# Editing a minibinder against a DUF302 protein

The target is a DUF302 domain-containing protein from Notoacmeibacter.

Target sequence: MKYLGLTGAVALGLAGPAIAADSQMLTKNAEGSVDEVASRLVDVAKQAGAMIVARVDHAQNAASVEADMPPTVLVIFGNPKIGTSIIQSDRKAGLDLPIRVLIWQEGEVTKIGYLDPTVLASRYELDEGAKASIEKMAGALNKLTDAAATAK

Starting binder sequence: SNVDDLIDDVFFDQMAAAMEQGELTDKDAEAVLERIERMSDERFERLMRNSPEFRELVEHAEEMAQ

A model of the two together, with the target as the first chain:
């Protein structure tokens, strides 16, 4: 009887650092339904001069394949006045732009979440101008999601 | 209102970014000046007093509108 099922695998190579780019989602609670919050976000983003690229209703898409999902909406928007310098600095950053904001129901609470834009600075090789644009992007996301979170 | 102020802050910050990169268009400058005309005098004076970047944006937009 010989050994079964064990293969000599070389167990060790030096793996480079793993960057968990999505580990830092910034979240907020919001007043109203997911649809109301998403509509407010679209409205305030437009008023600030952003372009709305898409509104994706994940719960509706789930229903199309006969699956249940609590309300979950993705809003994709951006402003080339901010995003262009980032993509010019490293065109691969175009994979992560324009910005995506998720609005979802968690129990009886409506939540807003988005990826911390500083992740882009660690994921790509960005120059100082692009890093300054990321700071402006972070400020804009914070203010627009604050505006969307309040039912006023 | 506070929401209107947040929206305006984002708008002006994005325009200032375009200005710093030499990419503020004549339409952008017009939009900046139109937004300023609709804000209260009190808020305009506060921004002019407290934000060097806003002052630069206003001056630049006014020069473009000549």
């Amino acid at each position: 009887m010989k050994y079964l099922g064990l293969t000599g695998a070389v167990a060790l190579g030096l793996a480079g650092p793993a960057i968990a780019a999505d580990s830092q989602m910034l979240t907020k609670n919001a007043e109203g339904s997911v649809d109301e919050v998403a509509s407010r976000l679209v409205d305030v983003a437009k008023q600030a001069g952003a372009m709305i690229v898409a509104r994706v209703d994940h719960a509706q898409n789930a229903a199309s394949v006969e699956a249940d999902m609590p309300p979950t909406v993705l809003v994709i928007f951006g402003n080339p006045k901010i995003g262009t310098s980032i993509i010019q600095s490293d065109r691969k950053a175009g994979l992560d732009l324009p910005i995506r904001v998720l609005i979802w129901q968690e129990g009886e609470v409506t939540k807003i979440g988005y990826l911390d834009p500083t992740v882009l600075a660690s994921r790509y090789e960005l120059d100082e101008g692009a890093k300054a644009s990321i700071e402006k992007m972070a400020g804009a996301l914070n203010k627009l999601t604050d505006a969307a979170a309040t039912a006023k | 209102s506070n929401v209107d102020d947040l929206i305006d802050d984002v708008f002006f910050d994005q325009m200032a970014a375009a200005m710093e990169q030499g990419e503020l268009t004549d339409k952008d400058a017009e939009a900046v000046l139109e937004r300023i005309e609709r804000m209260s005098d009190e808020r305009f004076e506060r921004l002019m007093r407290n934000s060097p970047e806003f002052r630069e944006l206003v001056e630049h937009a006014e020069e473009m509108a000549q």

All structures and effects on binding described here are computed, not measured.

## 1. K27E

The first candidate reverses a charge in binder helix 2 with K27E, and predicted binding is essentially unchanged. Neither lysine nor glutamate keeps a steady contact with the target, so the starting sequence remains the working design.

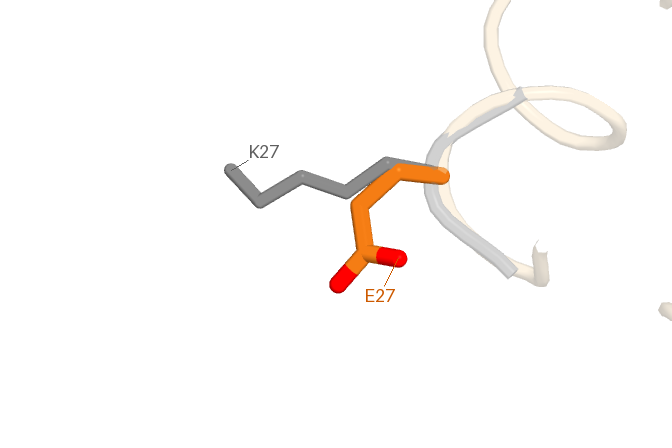
K27E, with the old side chain in gray and the new in orange; target residues, blue in close-ups, are too distant to be drawn here. In every panel, a dashed line is a polar contact in that particular model; only those that persist from model to model count as bonds in the text.

## 2. D13Q

D13Q, in binder helix 1, gives a predicted loss. The aspartate forms a salt bridge with target K143, whereas the neutral glutamine rests against target K136. Binder E20 also gains a salt bridge to K136, but these new contacts apparently do not make up for the old one. The edit is dropped.

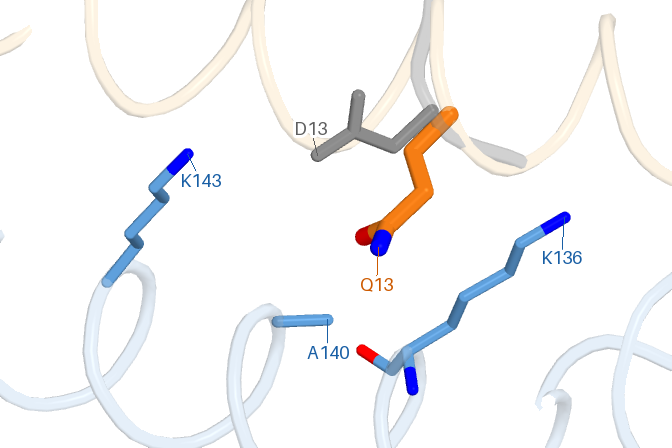
D13Q with target K136, A140 and K143.

## 3. D13M

With D13M, the candidate is expected to be a stronger binder, and it becomes the working design. Methionine also gives up the salt bridge, but lies across target K136, G139, A140 and K143. Its flexible, nonpolar side chain probably suits this patch of small residues flanked by the hydrocarbon stems of lysines.

Elsewhere, binder Q14 gains a hydrogen bond to the backbone of target A48, binder E20 pairs with target K136, and binder Q21 settles against target S85.

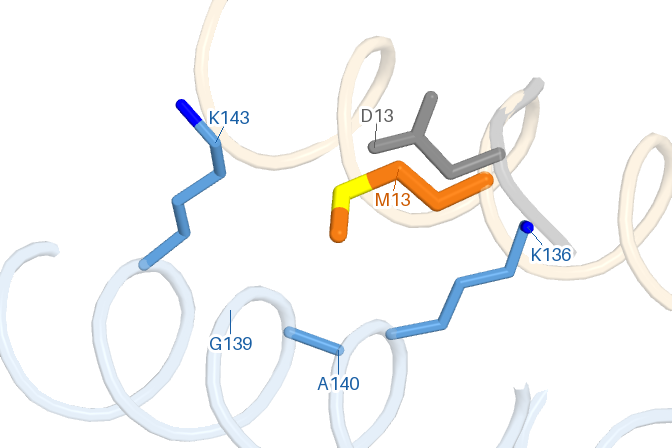
D13M with target K136, G139, A140 and K143.

## 4. E23D

E23D shortens an acidic side chain in a binder loop, with no appreciable predicted effect. Neither residue engages the target consistently, and the working design keeps E23.

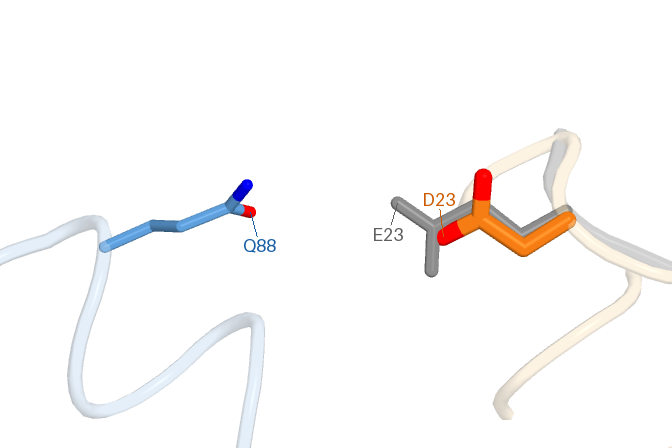
E23D with target Q88.

## 5. V3D and E53R

Combining V3D in helix 1 with E53R in helix 4 brings a large predicted loss, and neither edit is kept. In the working design, binder V3 only grazes target V44, A147 and K152, while binder E53 forms a salt bridge with target K136.

The candidate cannot be placed reliably on the target, so its contacts are unknown. Arginine may repel target K136, and aspartate may sit poorly beside nonpolar residues, but the effects cannot be separated.

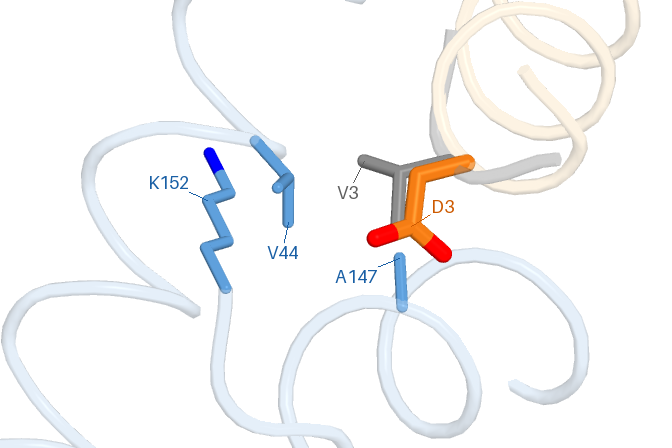
V3D with target V44, A147 and K152.

## 6. A16Q

Predicted binding holds steady with A16Q in helix 1. Alanine just reaches target K136, and the longer glutamine lies against it more fully. The added contact seems to be worth little, and A16 stays.

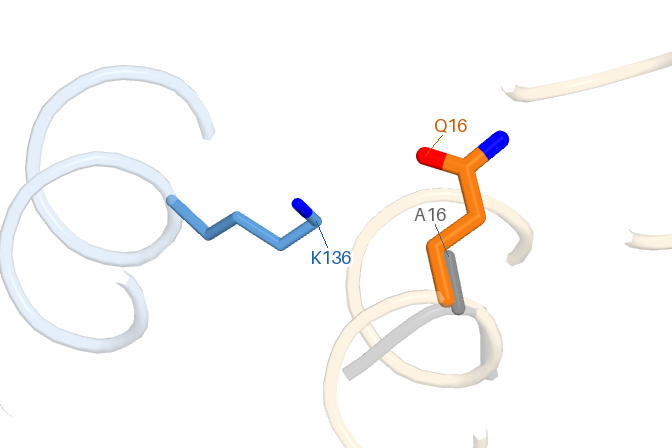
A16Q with target K136.

## 7. I7V and V10L

The candidate carrying I7V and V10L, both in helix 1, is expected to be a much weaker binder and is discarded. Before the edits, binder I7 sits against target V44, Q47 and A48, and binder V10 fits among target A48, A140, K143 and L144.

No dependable bound structure emerges afterward. Although both edits preserve nonpolar character, shortening position 7 could leave a gap and lengthening position 10 could crowd the target. Either or both may be responsible.

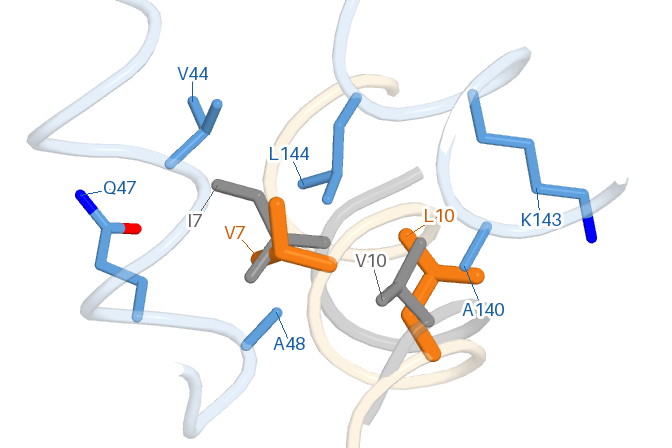
I7V and V10L with target V44, Q47, A48, A140, K143 and L144.

## 8. V10Y and Q14W

V10Y and Q14W put aromatic rings on successive turns of helix 1, and the result is a large predicted loss. They replace the compact valine and a glutamine that touches target I82 and hydrogen-bonds to target N79 and the A48 backbone.

The new complex is too uncertain to yield contacts. Excess bulk may keep the helix from seating, though neither edit can be blamed individually. Both are dropped.

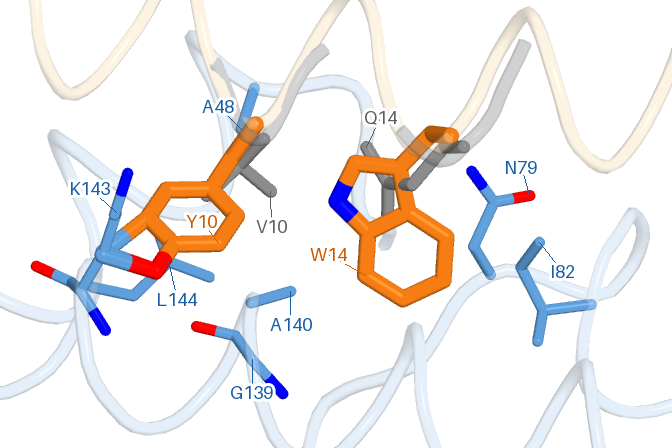
V10Y and Q14W with target A48, N79, I82, G139, A140, K143 and L144.

## 9. F11M

F11M in helix 1 is expected to make a weaker binder, so F11 stays. Both side chains touch target A48, and the contacts alone do not explain the difference. A flat, rigid ring may cover that alanine better than a flexible chain does.

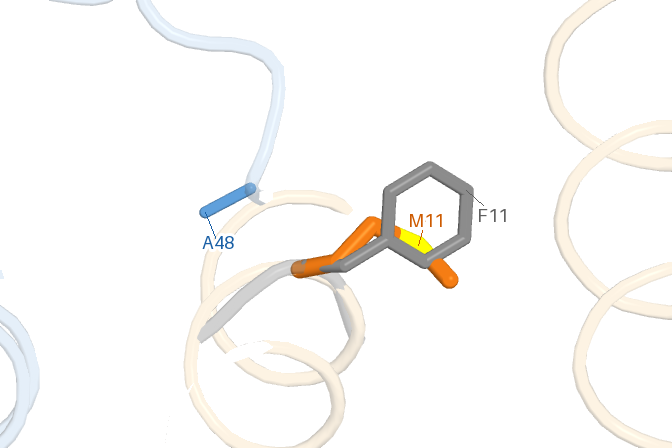
F11M with target A48.

## 10. V10A and Q21E

Together, V10A and Q21E in helix 1 produce a predicted gain, and both join D13M in the working design. Alanine keeps the valine's contacts with target A140 and L144 but no longer reaches A48 or K143. Glutamate lies against target S85, as glutamine does.

Binder A16 now meets target K136, and binder D28 leans against target K81, while binder M13 and E20 lose their contacts with K136. A smaller residue at position 10 may let the helix settle more comfortably, but this candidate alone cannot assign the credit.

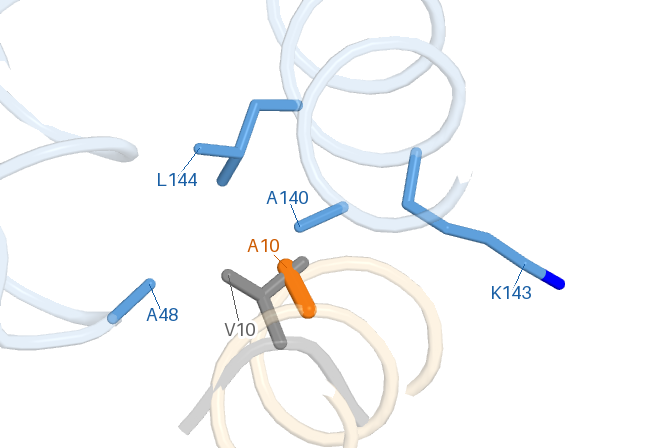
V10A with target A48, A140, K143 and L144.

## 11. H60K

H60K in helix 4 yields neither a predicted gain nor a loss. The position has no lasting contact with the target in either form, and the edit is not carried forward.

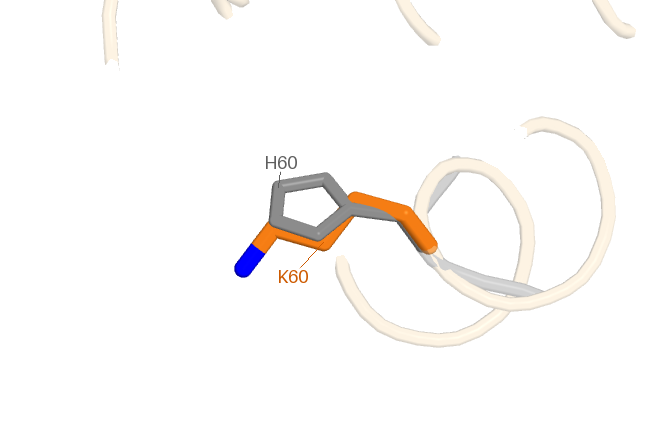
H60K, with no target residue near enough to be drawn.

## 12. Q14F

The Q14F candidate is expected to bind about as well as the working design, which keeps Q14. Phenylalanine forfeits the hydrogen bonds to target N79 and the A48 backbone, and instead covers target A48, A50, N79, I82 and A140. Broader nonpolar contact plausibly offsets the lost polar bonds.

Nearby, binder A17 shifts from target K136 to I82, binder E20 regains its salt bridge to K136, and binder M13 loses touch with target K143.

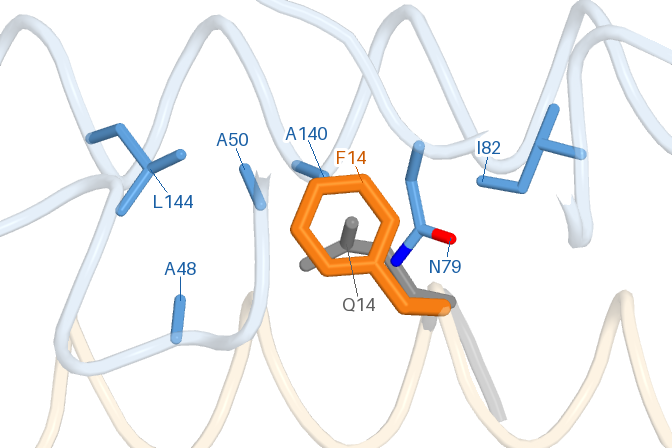
Q14F with target A48, A50, N79, I82, A140 and L144.

## 13. A10V

Restoring valine with A10V gives a predicted loss, and A10 is retained. Valine again reaches target A48 and K143 as well as A140 and L144, and binder M13 replaces binder A16 against target K136.

Because binder E21 is still present, this comparison isolates position 10 and favors alanine. Valine touches more of the target, but its branched side chain may fit too tightly, and it is also less suited to a helix.

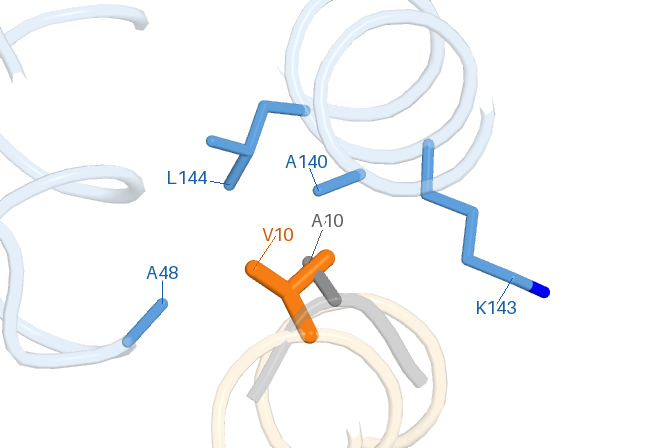
A10V with target A48, A140, K143 and L144.

## 14. V3E and A10V

With V3E and A10V together, the candidate is expected to be a weaker binder. Binder V3 only brushes target A147, whereas glutamate contacts target V44 and forms a salt bridge with target K152. Valine at position 10 again adds target A48 and K143.

Binder E20 pairs with target K136, but binder L6, A16 and D28 lose their packing against target D146, K136 and K81, respectively. A10V could account for the loss, as in candidate 13, and the new salt bridges do not rescue it. Neither edit is kept.

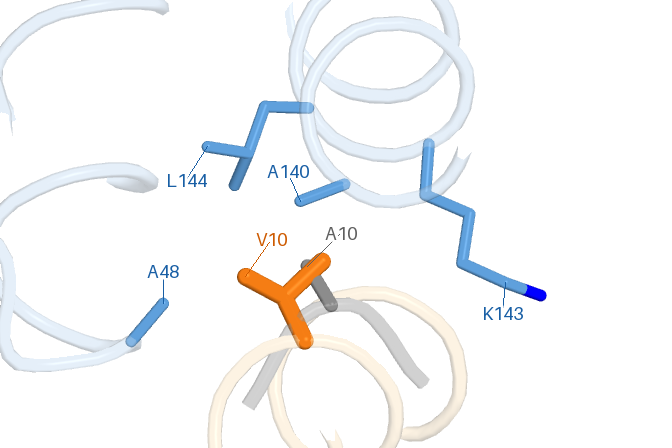
A10V in this candidate, with target A48, A140, K143 and L144.

## 15. E21L

E21L leaves predicted binding about level, so E21 stays. Leucine rests against target S85 just as glutamate does, while binder A17 gains contact with target I82 and binder M15 loses contact with target K81. A negative charge at position 21 therefore seems dispensable.

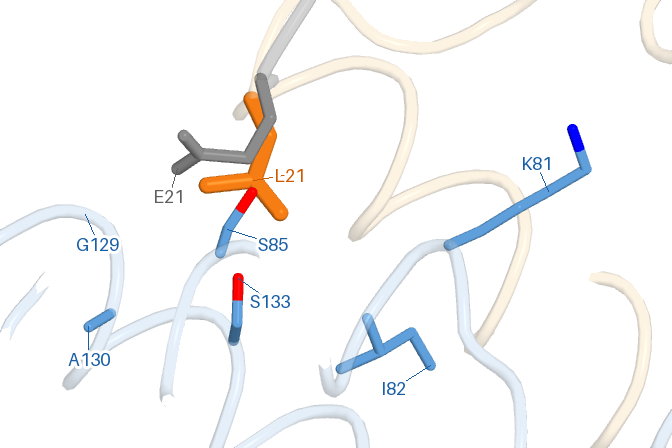
E21L with target K81, I82, S85, G129, A130 and S133.

## 16. L6A and Q14F

Pairing L6A with Q14F in helix 1 makes little predicted difference, and neither is adopted. Binder L6 spans target K143, D146 and A147, while alanine reaches only K143. Phenylalanine again trades the glutamine's hydrogen bonds for packing, here with target A48, N79, I82 and A140. As in candidate 12, binder A17 moves from target K136 to I82, and binder M13 leaves target K143.

Since Q14F alone is also neutral, trimming position 6 appears to cost little, at least alongside F14.

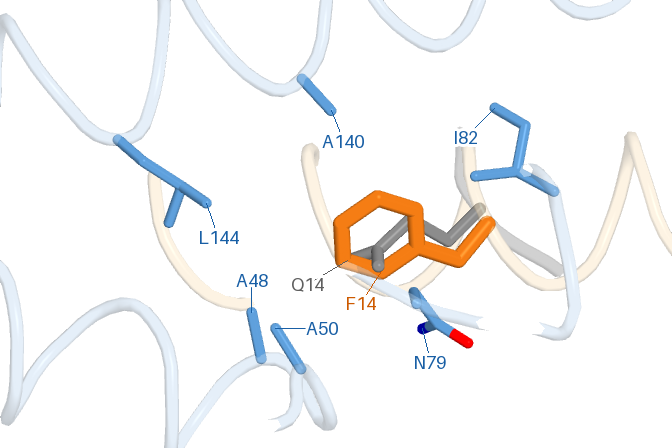
Q14F in this candidate, with target A48, A50, N79, I82, A140 and L144.

## 17. L6V

L6V results in a predicted loss and is dropped. Valine keeps contact with target K143 but gives up D146 and A147. Alanine gives up the same contacts in candidate 16 without an evident cost, so reach alone is an incomplete explanation. Valine's branching next to the backbone may suit the helix poorly, though the two candidates also differ at position 14.

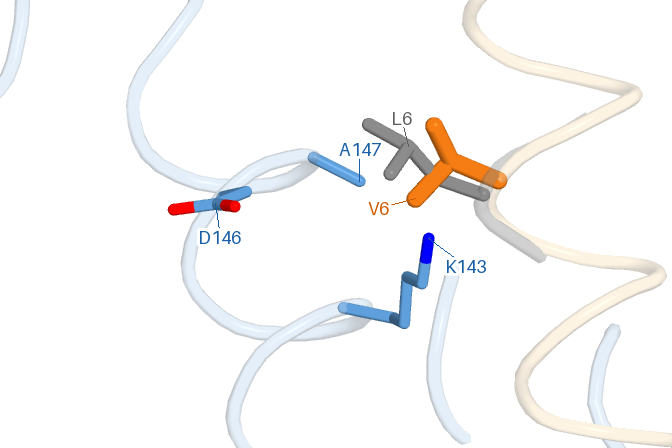
L6V with target K143, D146 and A147.

## 18. R35N

The candidate with R35N in helix 2 is expected to be a weaker binder, and R35 stays. Arginine donates a hydrogen bond to the backbone of target Q47. Asparagine makes no persistent contact, probably because it is too short to span the distance.

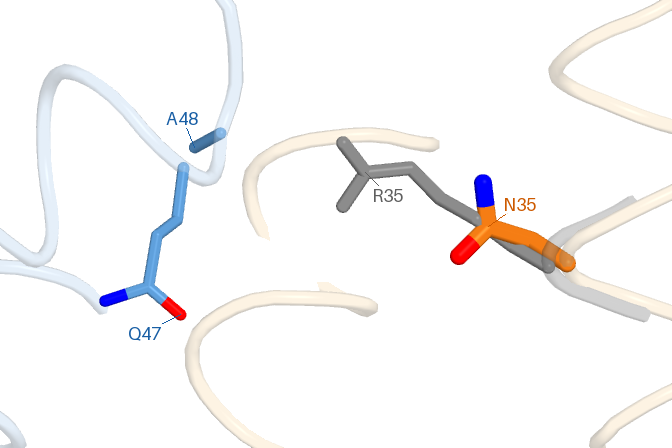
R35N with target Q47 and A48.

## The final design

The best design overall is candidate 10, which carries V10A, D13M and Q21E. It is expected to be a stronger binder than the starting design, and its interface is predicted with confidence.

Final binder sequence: SNVDDLIDDAFFMQMAAAMEEGELTDKDAEAVLERIERMSDERFERLMRNSPEFRELVEHAEEMAQ

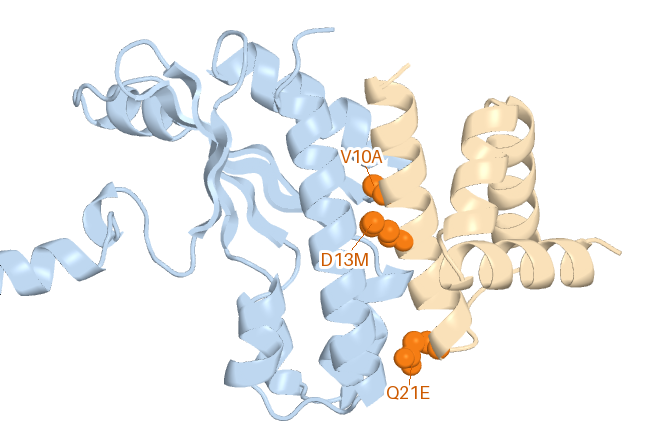
The final complex, with the target in pale blue, the binder in pale orange and the side chains that differ from the start as orange spheres.

## What this target wants from a binder

The predictions favor an interface carried by binder helix 1, with nonpolar side chains of the appropriate size. Position 10 does best with a small alanine facing target A140 and L144. Position 13 favors methionine across target G139, A140 and K143, even at the cost of a salt bridge. Phenylalanine is preferred to methionine at position 11, and leucine to valine at position 6. Position 14 accepts either hydrogen-bonding glutamine or aromatic phenylalanine near target N79 and I82, and position 21 accepts glutamate or leucine.

Outside that helix, the predictions favor the long reach of binder R35 to the target Q47 backbone. Binder D28 and E53 supply salt bridges to target K81 and K136, although neither is tested alone. The edits at binder positions 16, 23, 27 and 60 offer no predicted benefit.

The combinations most strongly disfavored are V3D with E53R, I7V with V10L, and V10Y with Q14W. Their individual effects are unresolved, but the cautious reading is to keep binder I7, avoid bulk at position 10, and avoid placing a positive charge opposite target K136.